# An antibody Fv against an ABM domain-containing protein

The site on this ABM domain-containing protein posed a problem of mixed chemistry. Methionine, leucine, alanine and proline offered nonpolar surface, but lay among lysines and glutamates. A binder had to cover the former without stripping water from charges it could not pair.

Target sequence: MTYTGPSISLHVHITIDPSNVEKFLEALKPGYEGVIAEPENTYFEVFHNPENPGEFKFVENWNGTKEWFMNVQMKKPYYEPYLAITEPMFIKERTFEIWGRMPGKEWVSVKETN

Starting Fv: VH: EVQLVESGGGLVQPGGSLRLSCAASGYRFSLSAIHWVRQAPGKGLEWIGGILLFDGETIFSPKFKGRFTISADTSKNTAYLQMNSLRAEDTAVYYCARSVHFPAMYYWGQGTLVTVSS VL: DIQMTQSPSSLSASVGDRVTITCRASSSDSDLVVHWYQQKPGKAPKLLIYSNDYLESGVPSRFSGSRSGTDFTLTISSLQPEDFATYYCQQFDVETDVVTFGQGTKVEIK

Backbone model:
């Protein structure tokens, strides 16, 4: 069944002290596993900045509205341990943006690579 | 470091009104909520309501809806509890508390005493 | 909305005892979690355990939490003199966004 409703992309920017990178990824893992198990999650990738070791970006695509994400998805209990453990590590305020994905497949290209 | 300081408590007569403030300092998380929790002398904790800092949406315990309102001024990092039609049973220490995301309250203020007495 | 019944209302124990405090929820929702707070006289509450069994930073490992069905438990494996306090459970109802505290358990050292 093809999803035809609204779809969003969540972009999260995080900056932590580089000394905490290993602990940060360890704390992220259970939340990541919870997120990728959700049928509404269609993409999740963690990026790092090679020139700034404590800097990360998440890109997450979700089949849903911004309102659904904030009122339903963000209430999942597996977020709490991740947020509680990692919030003290932040040296800048975390930011995130929500973008609407373009409808259809005209402006998306995905190839099986690495 | 996150700090919360309540103010605005004091003595008020039954039927009166009072506005409490919760001044926050330190790191802000955009998904945070500010909660108001009270504790009557010798009694347990009682949640009044909260406000989501992302969109200003307020949520109340059914017991307090109608008499109390919660608001925030993000430019001053301050949340407010407006209490109207006060009764003797509203005498309590009033705390503000902050969650990172909804459920757990990681940070608490010291409390401010409200006494409703003639 | 979800009711929380906390027991016992008070207890007395000796240093070194194992102490167990229980909150029972009226809901069997598998996603329900409980948080635990300690409050000493004249002080604000302090978070001990969040999401059933995660220890907050700086909390001694003698504190632990668990869930079995609708029962949520705080355990102090070996009571210390500084553990004299009142303990509260707290839940959050994701359907109504309403927070509820248990009635509290006062722990007294014999």
């Amino acid at each position: 069944m093809t999803y035809t409703g609204p779809s969003i992309s969540l972009h999260v920017h995080i900056t932590i002290d580089p000394s905490n990178v290993e602990k940060f990824l360890e704390a992220l893992k259970p939340g990541y596993e919870g997120v990728i198990a959700e049928p509404e999650n269609t993409y999740f990738e963690v990026f790092h900045n090679p020139e700034n070791p404590g800097e990360f970006k998440f890109v997450e695509n979700w089949n849903g509205t911004k309102e659904w994400f904030m009122n339903v998805q963000m209430k999942k209990p597996y977020y709490e341990p991740y947020l509680a453990i990692t919030e003290p590590m932040f040296i800048k305020e975390r930011t995130f943006e929500i973008w609407g994905r373009m409808p259809g497949k005209e402006w998306v290209s995905v190839k099986e690579t690495n | 470091e996150v700090q919360l300081v309540e103010s605005g408590g004091g003595l008020v007569q039954p039927g009166g009104s009072l506005r409490l403030s919760c001044a926050a300092s330190g790191y802000r998380f955009s998904l945070s909520a500010i909660h108001w929790v009270r504790q009557a002398p010798g009694k347990g904790l009682e949640w009044i309501g909260g406000i989501l800092l992302f969109d200003g949406e307020t949520i109340f315990s059914p017991k307090f809806k109608g008499r109390f309102t919660i608001s925030a001024d993000t430019s001053k990092n301050t949340a407010y509890l407006q209490m109207n039609s006060l009764r003797a049973e509203d005498t309590a220490v009033y705390y503000c508390a902050r969650s990172v995301h909804f459920p757990a309250m990681y940070y608490w203020g010291q409390g401010t005493l409200v006494t409703v007495s003639s | 909305d979800i009711q929380m019944t906390q027991s016992p209302s008070s207890l007395s124990a000796s240093v070194g005892d194992r102490v167990t405090i229980t909150c029972r929820a009226s809901s069997s929702d598998s996603d329900l979690v409980v948080h635990w707070y300690q409050q000493k006289p004249g002080k604000a509450p302090k978070l001990l355990i969040y999401s059933n069994d995660y220890l907050e930073s700086g909390v001694p490992s003698r504190f632990s939490g668990s869930r079995s069905g609708t029962d949520f438990t705080l355990t102090i494996s070996s009571l210390q003199p500084e553990d004299f306090a009142t303990y509260y459970c707290q839940q959050f109802d994701v359907e109504t966004d309403v927070v509820t505290f248990g009635q509290g358990t006062k722990v007294e050292i014999k």

All structures and binding effects here were computed, so they are plausible estimates and not measurements. Numbering is sequential along each chain and follows no antibody scheme. Binder residues are marked heavy or light, and all others belong to the target.

At the start, heavy V100, heavy H101 and heavy Y106 of CDR-H3 lay against the target's helices between M74 and E87. CDR-H1 reached toward E93, R94 and F96, while the light chain met K75, P77 and the surface around P81.

## Heavy F54Y + light D97G

Predicted binding with heavy F54Y + light D97G worsened. Heavy F54 in CDR-H2 had only grazed M70, while light D97 in CDR-L3 had formed a salt bridge with K75. The mutant could not be placed reliably. Losing the charge pair was a plausible cause, though the added hydroxyl may also have mattered.

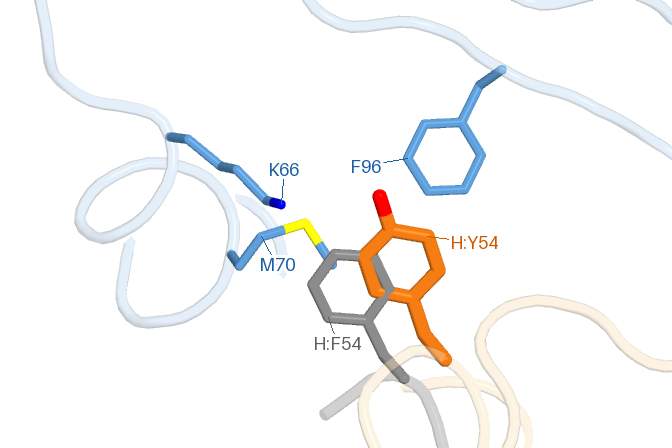
Heavy F54Y is shown with the old side chain gray, the new one orange, and target K66, M70 and F96 blue. Dashes in these pictures mark polar contacts in a single prediction; a bond that most other predictions lack is treated as absent in the text.

## Heavy R28H + light S51L

Against the target, heavy R28H + light S51L made for a worse predicted binder. Both original contacts were marginal, heavy R28 with E93 and light S51 with E80 and P81. No dependable pose emerged to show whether lost charge or added bulk was responsible.

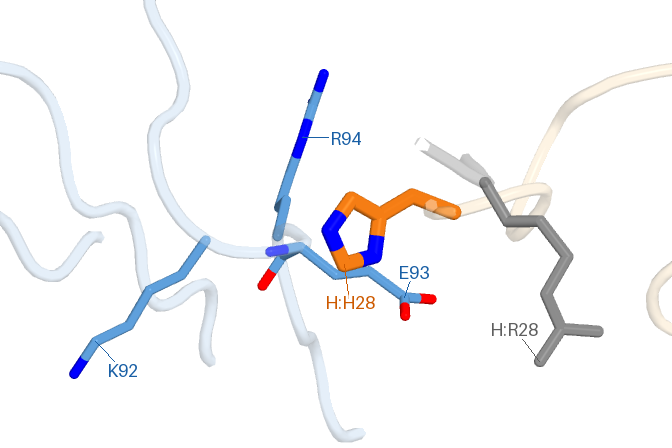
Heavy R28H is overlaid on the earlier pose beside target K92, E93 and R94.

## Heavy F29M + light S51A

According to the structural model, heavy F29M + light S51A left binding essentially unaffected. Heavy F29 had rested against L83, E87 and R94, of which methionine kept only E87. Light A51 settled against E80. The aromatic ring appeared dispensable in this pairing, but neither mutation was kept.

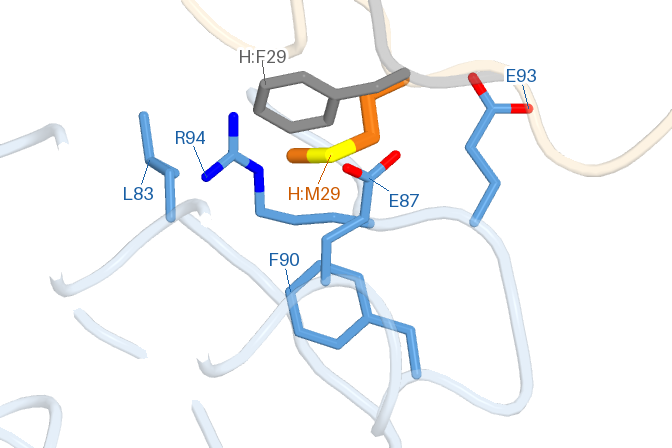
Heavy F29M is shown with target L83, E87 and R94.

## Heavy Y27I + light Y54R

The heavy Y27I + light Y54R mutant's modelled grip was looser than before. Heavy Y27 had lain against E87, F90 and E93 and hydrogen-bonded to the R94 backbone, while light Y54 had covered P81. Isoleucine cannot make that side-chain bond, and arginine would bring charge to a nonpolar contact, but the mutant's pose was too uncertain to confirm either cost.

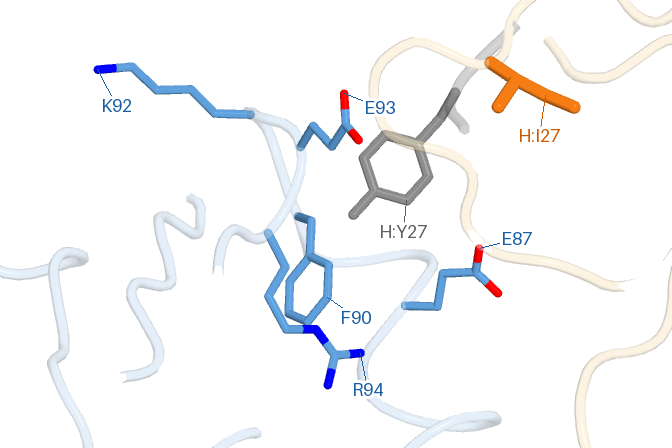
Heavy Y27I is overlaid on the earlier pose near target E87, F90, E93 and R94.

## Heavy E57D + light V94S

No effect on affinity was expected from heavy E57D + light V94S. Heavy E57 had lacked a steady partner, and aspartate only brushed N71. Light position 94 skimmed K75 with either side chain. Both sites seemed peripheral in this pose, although heavy F29 lost its contact with L83. The working design stayed unchanged.

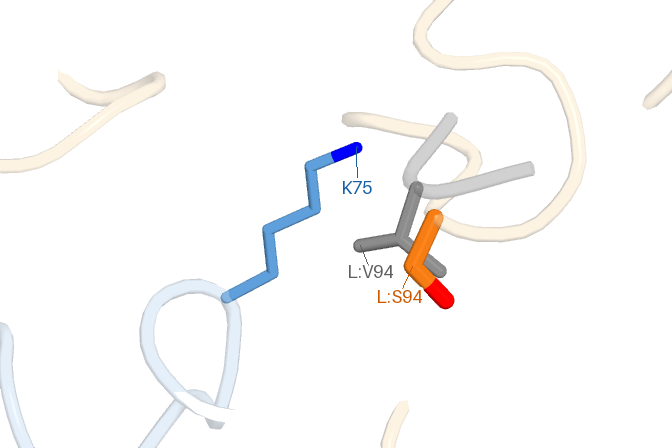
Light V94S is shown beside target K75.

## Heavy L31I + light Y54E

Computed binding with heavy L31I + light Y54E worsened, and the mutant had no reliable pose. Heavy L31 had fitted against M74 and F96, where isoleucine's earlier branching might have sat poorly. Alternatively, glutamate may have been a poor cover for P81, particularly with acidic E80 nearby.

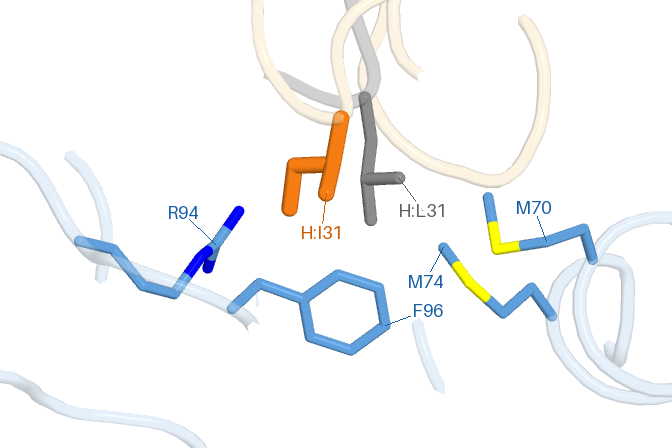
Heavy L31I is shown among target M70, M74, R94 and F96.

## Heavy Y27R + light Y54V

Heavy Y27R + light Y54V made for a roughly unchanged binder in the prediction, and was not adopted. Heavy R27 exchanged the tyrosine's contacts for packing on P88 and hydrogen bonds to the E87 and F90 backbone. Light V54 scarcely reached P81, and heavy F29 left L83 and R94. The new bonds may have offset these losses, and neither tyrosine appeared strictly required.

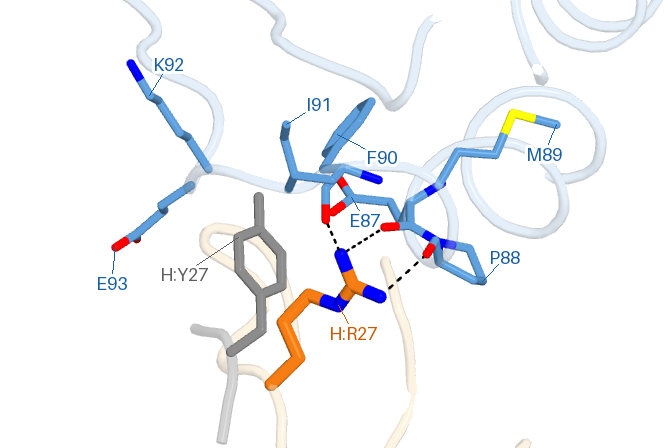
Heavy Y27R is shown with target E87, P88 and F90.

## Heavy D55F + heavy E57D

According to the model, heavy D55F + heavy E57D greatly increased binding. Heavy D55 in CDR-H2 had made no lasting contact, whereas phenylalanine lay against M70 and M74, whose flexible, sulfur-bearing side chains suit an aromatic ring. Heavy D57 merely grazed N71, as it had in an earlier neutral mutant, so the ring was the likelier source of the gain.

The improvement came despite heavy F29 losing L83 and R94, and light D31 losing P77. Both mutations entered the working design.

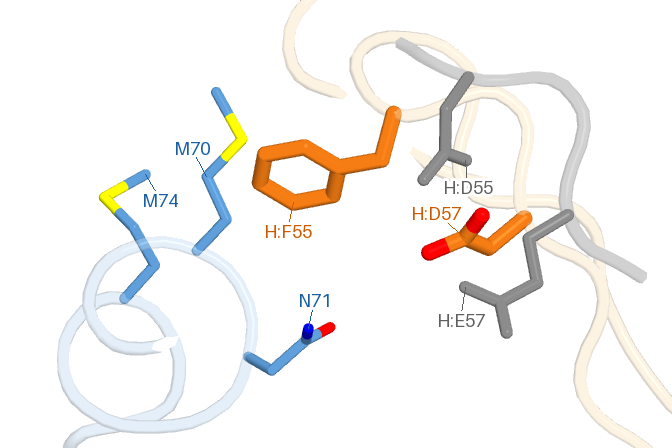
Heavy D55F + heavy E57D is shown with target M70, N71 and M74.

## Heavy L31Q + heavy D57H

The heavy L31Q + heavy D57H mutant's predicted grip was tighter than before. Heavy L31 had by now been resting on R94 and F96. Glutamine lay along E93 and R94 and hydrogen-bonded to the R94 backbone, while heavy H57 had no consistent partner.

Elsewhere, heavy R98 gained a salt bridge with E87, heavy R28 met E93, and heavy F102 met K75. An amide plausibly suited this polar loop better than leucine, though its share was not isolated. Both mutations were carried forward.

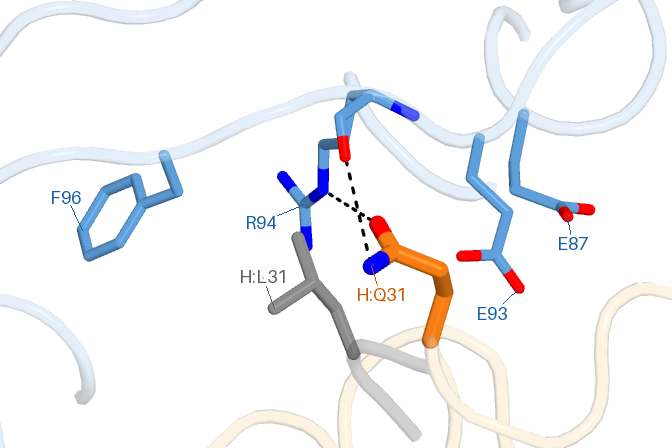
Heavy L31Q is shown beside target E93, R94 and F96.

## Heavy H101F + light D31F

The expected effect of heavy H101F + light D31F on affinity was detrimental. Heavy H101 had hydrogen-bonded to the M74 backbone and touched M74, Y79 and L83. Phenylalanine contacted M74, L83 and R94 without that bond. Light F31 kept P77 but forfeited the salt bridge that aspartate had by then formed with K76. The polar losses apparently outweighed the new packing, including that of heavy F102 on M74.

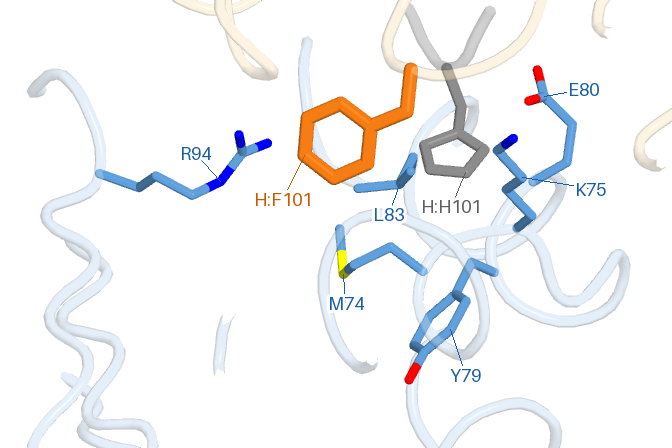
Heavy H101F is shown among target M74, Y79, L83 and R94.

## Heavy S30L + heavy Y106L

Predicted binding with heavy S30L + heavy Y106L worsened sharply, leaving no credible pose. Heavy S30 had hydrogen-bonded to E93, and heavy Y106 to E80 while lying against E80 and A84. Each mutation replaced a glutamate's hydroxyl partner with hydrocarbon, a likely penalty that could not be divided between them.

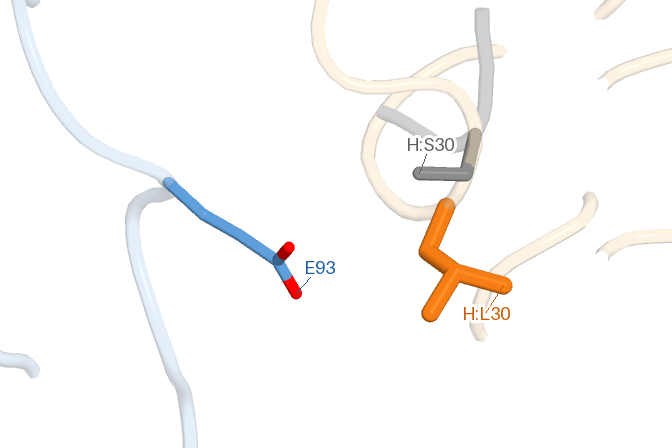
Heavy S30L is shown next to target E93.

## Heavy F54L + light D31N

Against the target, heavy F54L + light D31N made for much the same modelled binder. Heavy F54 had been leaning on R94 and F96, whereas leucine hardly reached R94. Light N31 lost the K76 salt bridge and only skimmed P77. At K75, light F92 took over from heavy F102. The K76 bridge therefore looked expendable, but neither mutation was retained.

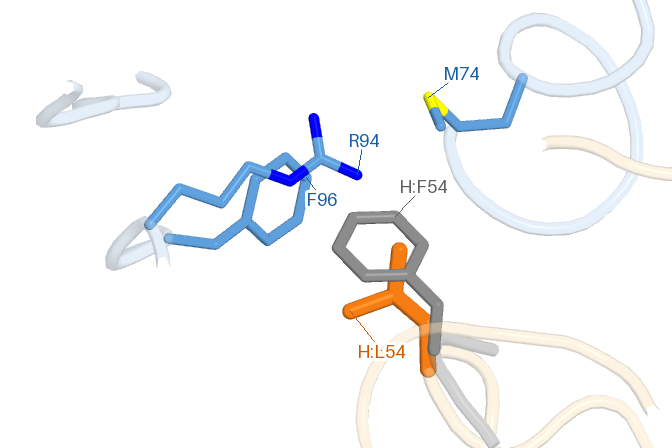
Heavy F54L is shown with target M74, R94 and F96.

## Light Y50V + light D97Q

According to the structural model, light Y50V + light D97Q greatly decreased binding. Light Y50, a framework residue, had covered P81 and A84, a span probably beyond valine. Glutamine removed the charge paired with K75. The mutant's placement was uncertain, as it had been the other time light D97 was replaced, but neither case tested that residue alone.

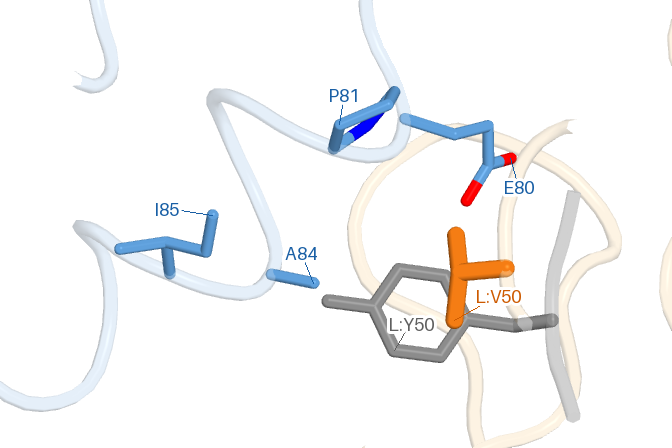
Light Y50V is shown with target E80, P81, A84 and I85.

## Heavy R28E + heavy F54K

The heavy R28E + heavy F54K mutant's computed grip was far looser, with no trustworthy pose. Heavy R28 had come to hydrogen-bond to the F90 and I91 backbone while stretching along I91, K92 and E93. Glutamate cannot donate such bonds and might have repelled E93. Likewise, lysine in place of heavy F54 would have put positive charge where a ring had met R94 and F96.

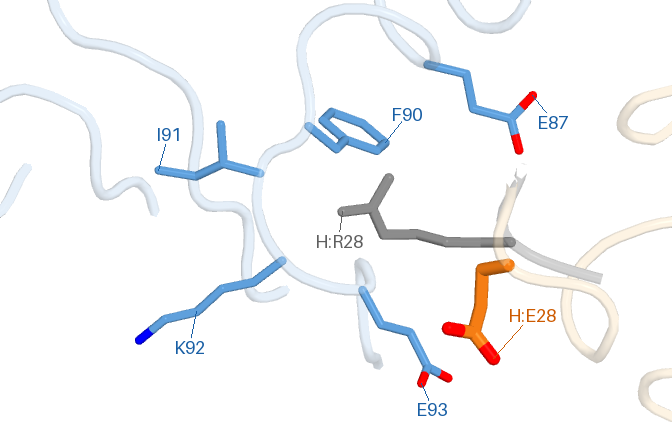
Heavy R28E is shown along target F90, I91, K92 and E93.

## Heavy Q31L + heavy Y106H

The predicted effect of heavy Q31L + heavy Y106H on affinity was detrimental, and the binder took a different pose. The restored leucine lay on Y79 and L83, giving up glutamine's bond to the R94 backbone. Heavy H106 made no steady contact where tyrosine had held E80 and A84. Either lost hydrogen bond may have helped set the earlier orientation.

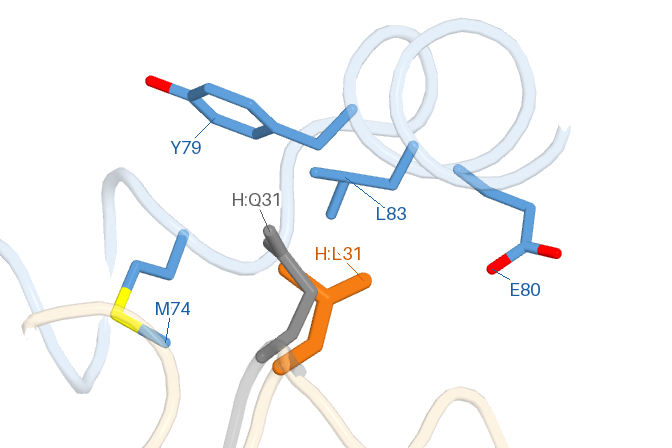
Heavy Q31L is shown near target Y79 and L83, with the earlier binder overlaid on the mutant's pose.

## Heavy H101Y + light V94Q

Modelled binding with heavy H101Y + light V94Q worsened. Tyrosine kept L83 and gained packing and a hydrogen bond with R94, but gave up M74 and Y79. Light position 94 rested on K75 before and after. Both larger rings tried at heavy position 101 had lost the M74 backbone bond, suggesting that histidine's size and bonding geometry mattered, though each came with a second mutation.

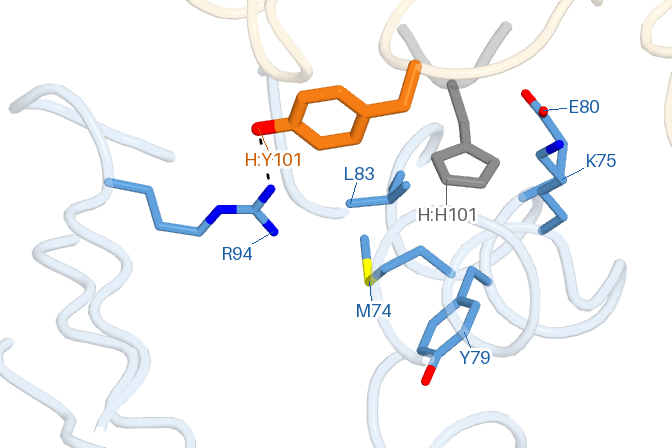
Heavy H101Y is shown among target M74, Y79, L83 and R94.

## Heavy V100I + heavy F102L

Against the target, heavy V100I + heavy F102L made for a far better predicted binder. Isoleucine kept valine's contacts with L83 and E87 and also reached A84. Heavy L102 stayed against K75, and its backbone gained a hydrogen bond to E80. Heavy F54 picked up M70, while heavy H101 stopped packing against M74 and Y79 but kept its hydrogen bond.

Slightly more bulk at one position and less at the other may have seated CDR-H3 better on the helices. Both mutations joined the working design, their contributions unseparated.

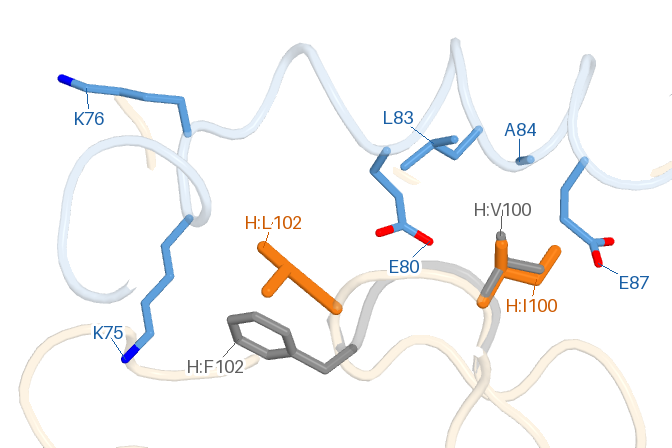
Heavy V100I + heavy F102L is shown with target K75, E80, L83, A84 and E87.

## Heavy L31Q + heavy D55F + heavy E57H + heavy V100I + heavy F102L

The best design overall carried these mutations with the original light chain. It was predicted to bind far better than the start, and its interface was modelled with confidence.

Final Fv: VH: EVQLVESGGGLVQPGGSLRLSCAASGYRFSQSAIHWVRQAPGKGLEWIGGILLFFGHTIFSPKFKGRFTISADTSKNTAYLQMNSLRAEDTAVYYCARSIHLPAMYYWGQGTLVTVSS VL: DIQMTQSPSSLSASVGDRVTITCRASSSDSDLVVHWYQQKPGKAPKLLIYSNDYLESGVPSRFSGSRSGTDFTLTISSLQPEDFATYYCQQFDVETDVVTFGQGTKVEIK

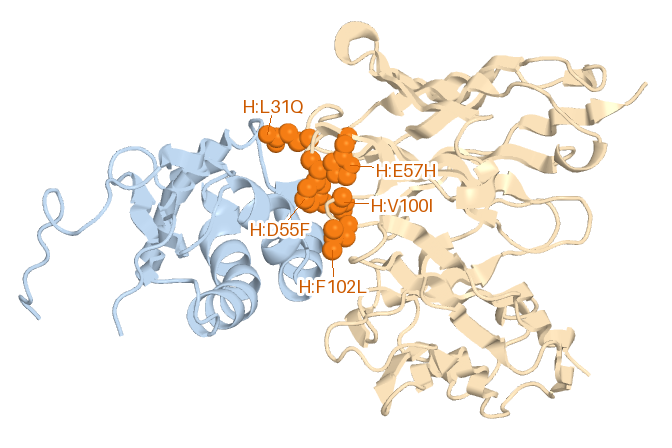
The whole final complex is shown with the target pale blue, the binder pale orange, and side chains that differ from the start as orange spheres.

## What this target wanted from a binder

The predictions favored nonpolar side chains fitted to the helices: phenylalanine at heavy 55 against M74, isoleucine at heavy 100 over L83 and A84, leucine at heavy 102 along K75, and light Y50 across P81 and A84.

Around these, they favored specific polar partners. Heavy R28, heavy Q31 and heavy H101 bonded to the target's backbone. The hydroxyls of heavy S30 and heavy Y106 served E93 and E80, while heavy R98 and light D97 paired with E87 and K75. Heavy positions 29 and 57 seemed more permissive.

The predictions disfavored removing those hydroxyls or the charge facing K75, enlarging heavy H101, shrinking light Y50, placing like charges near E93 and R94, and putting a charged residue at light 54. Because every mutant carried a pair of mutations, each single-position preference remained an inference.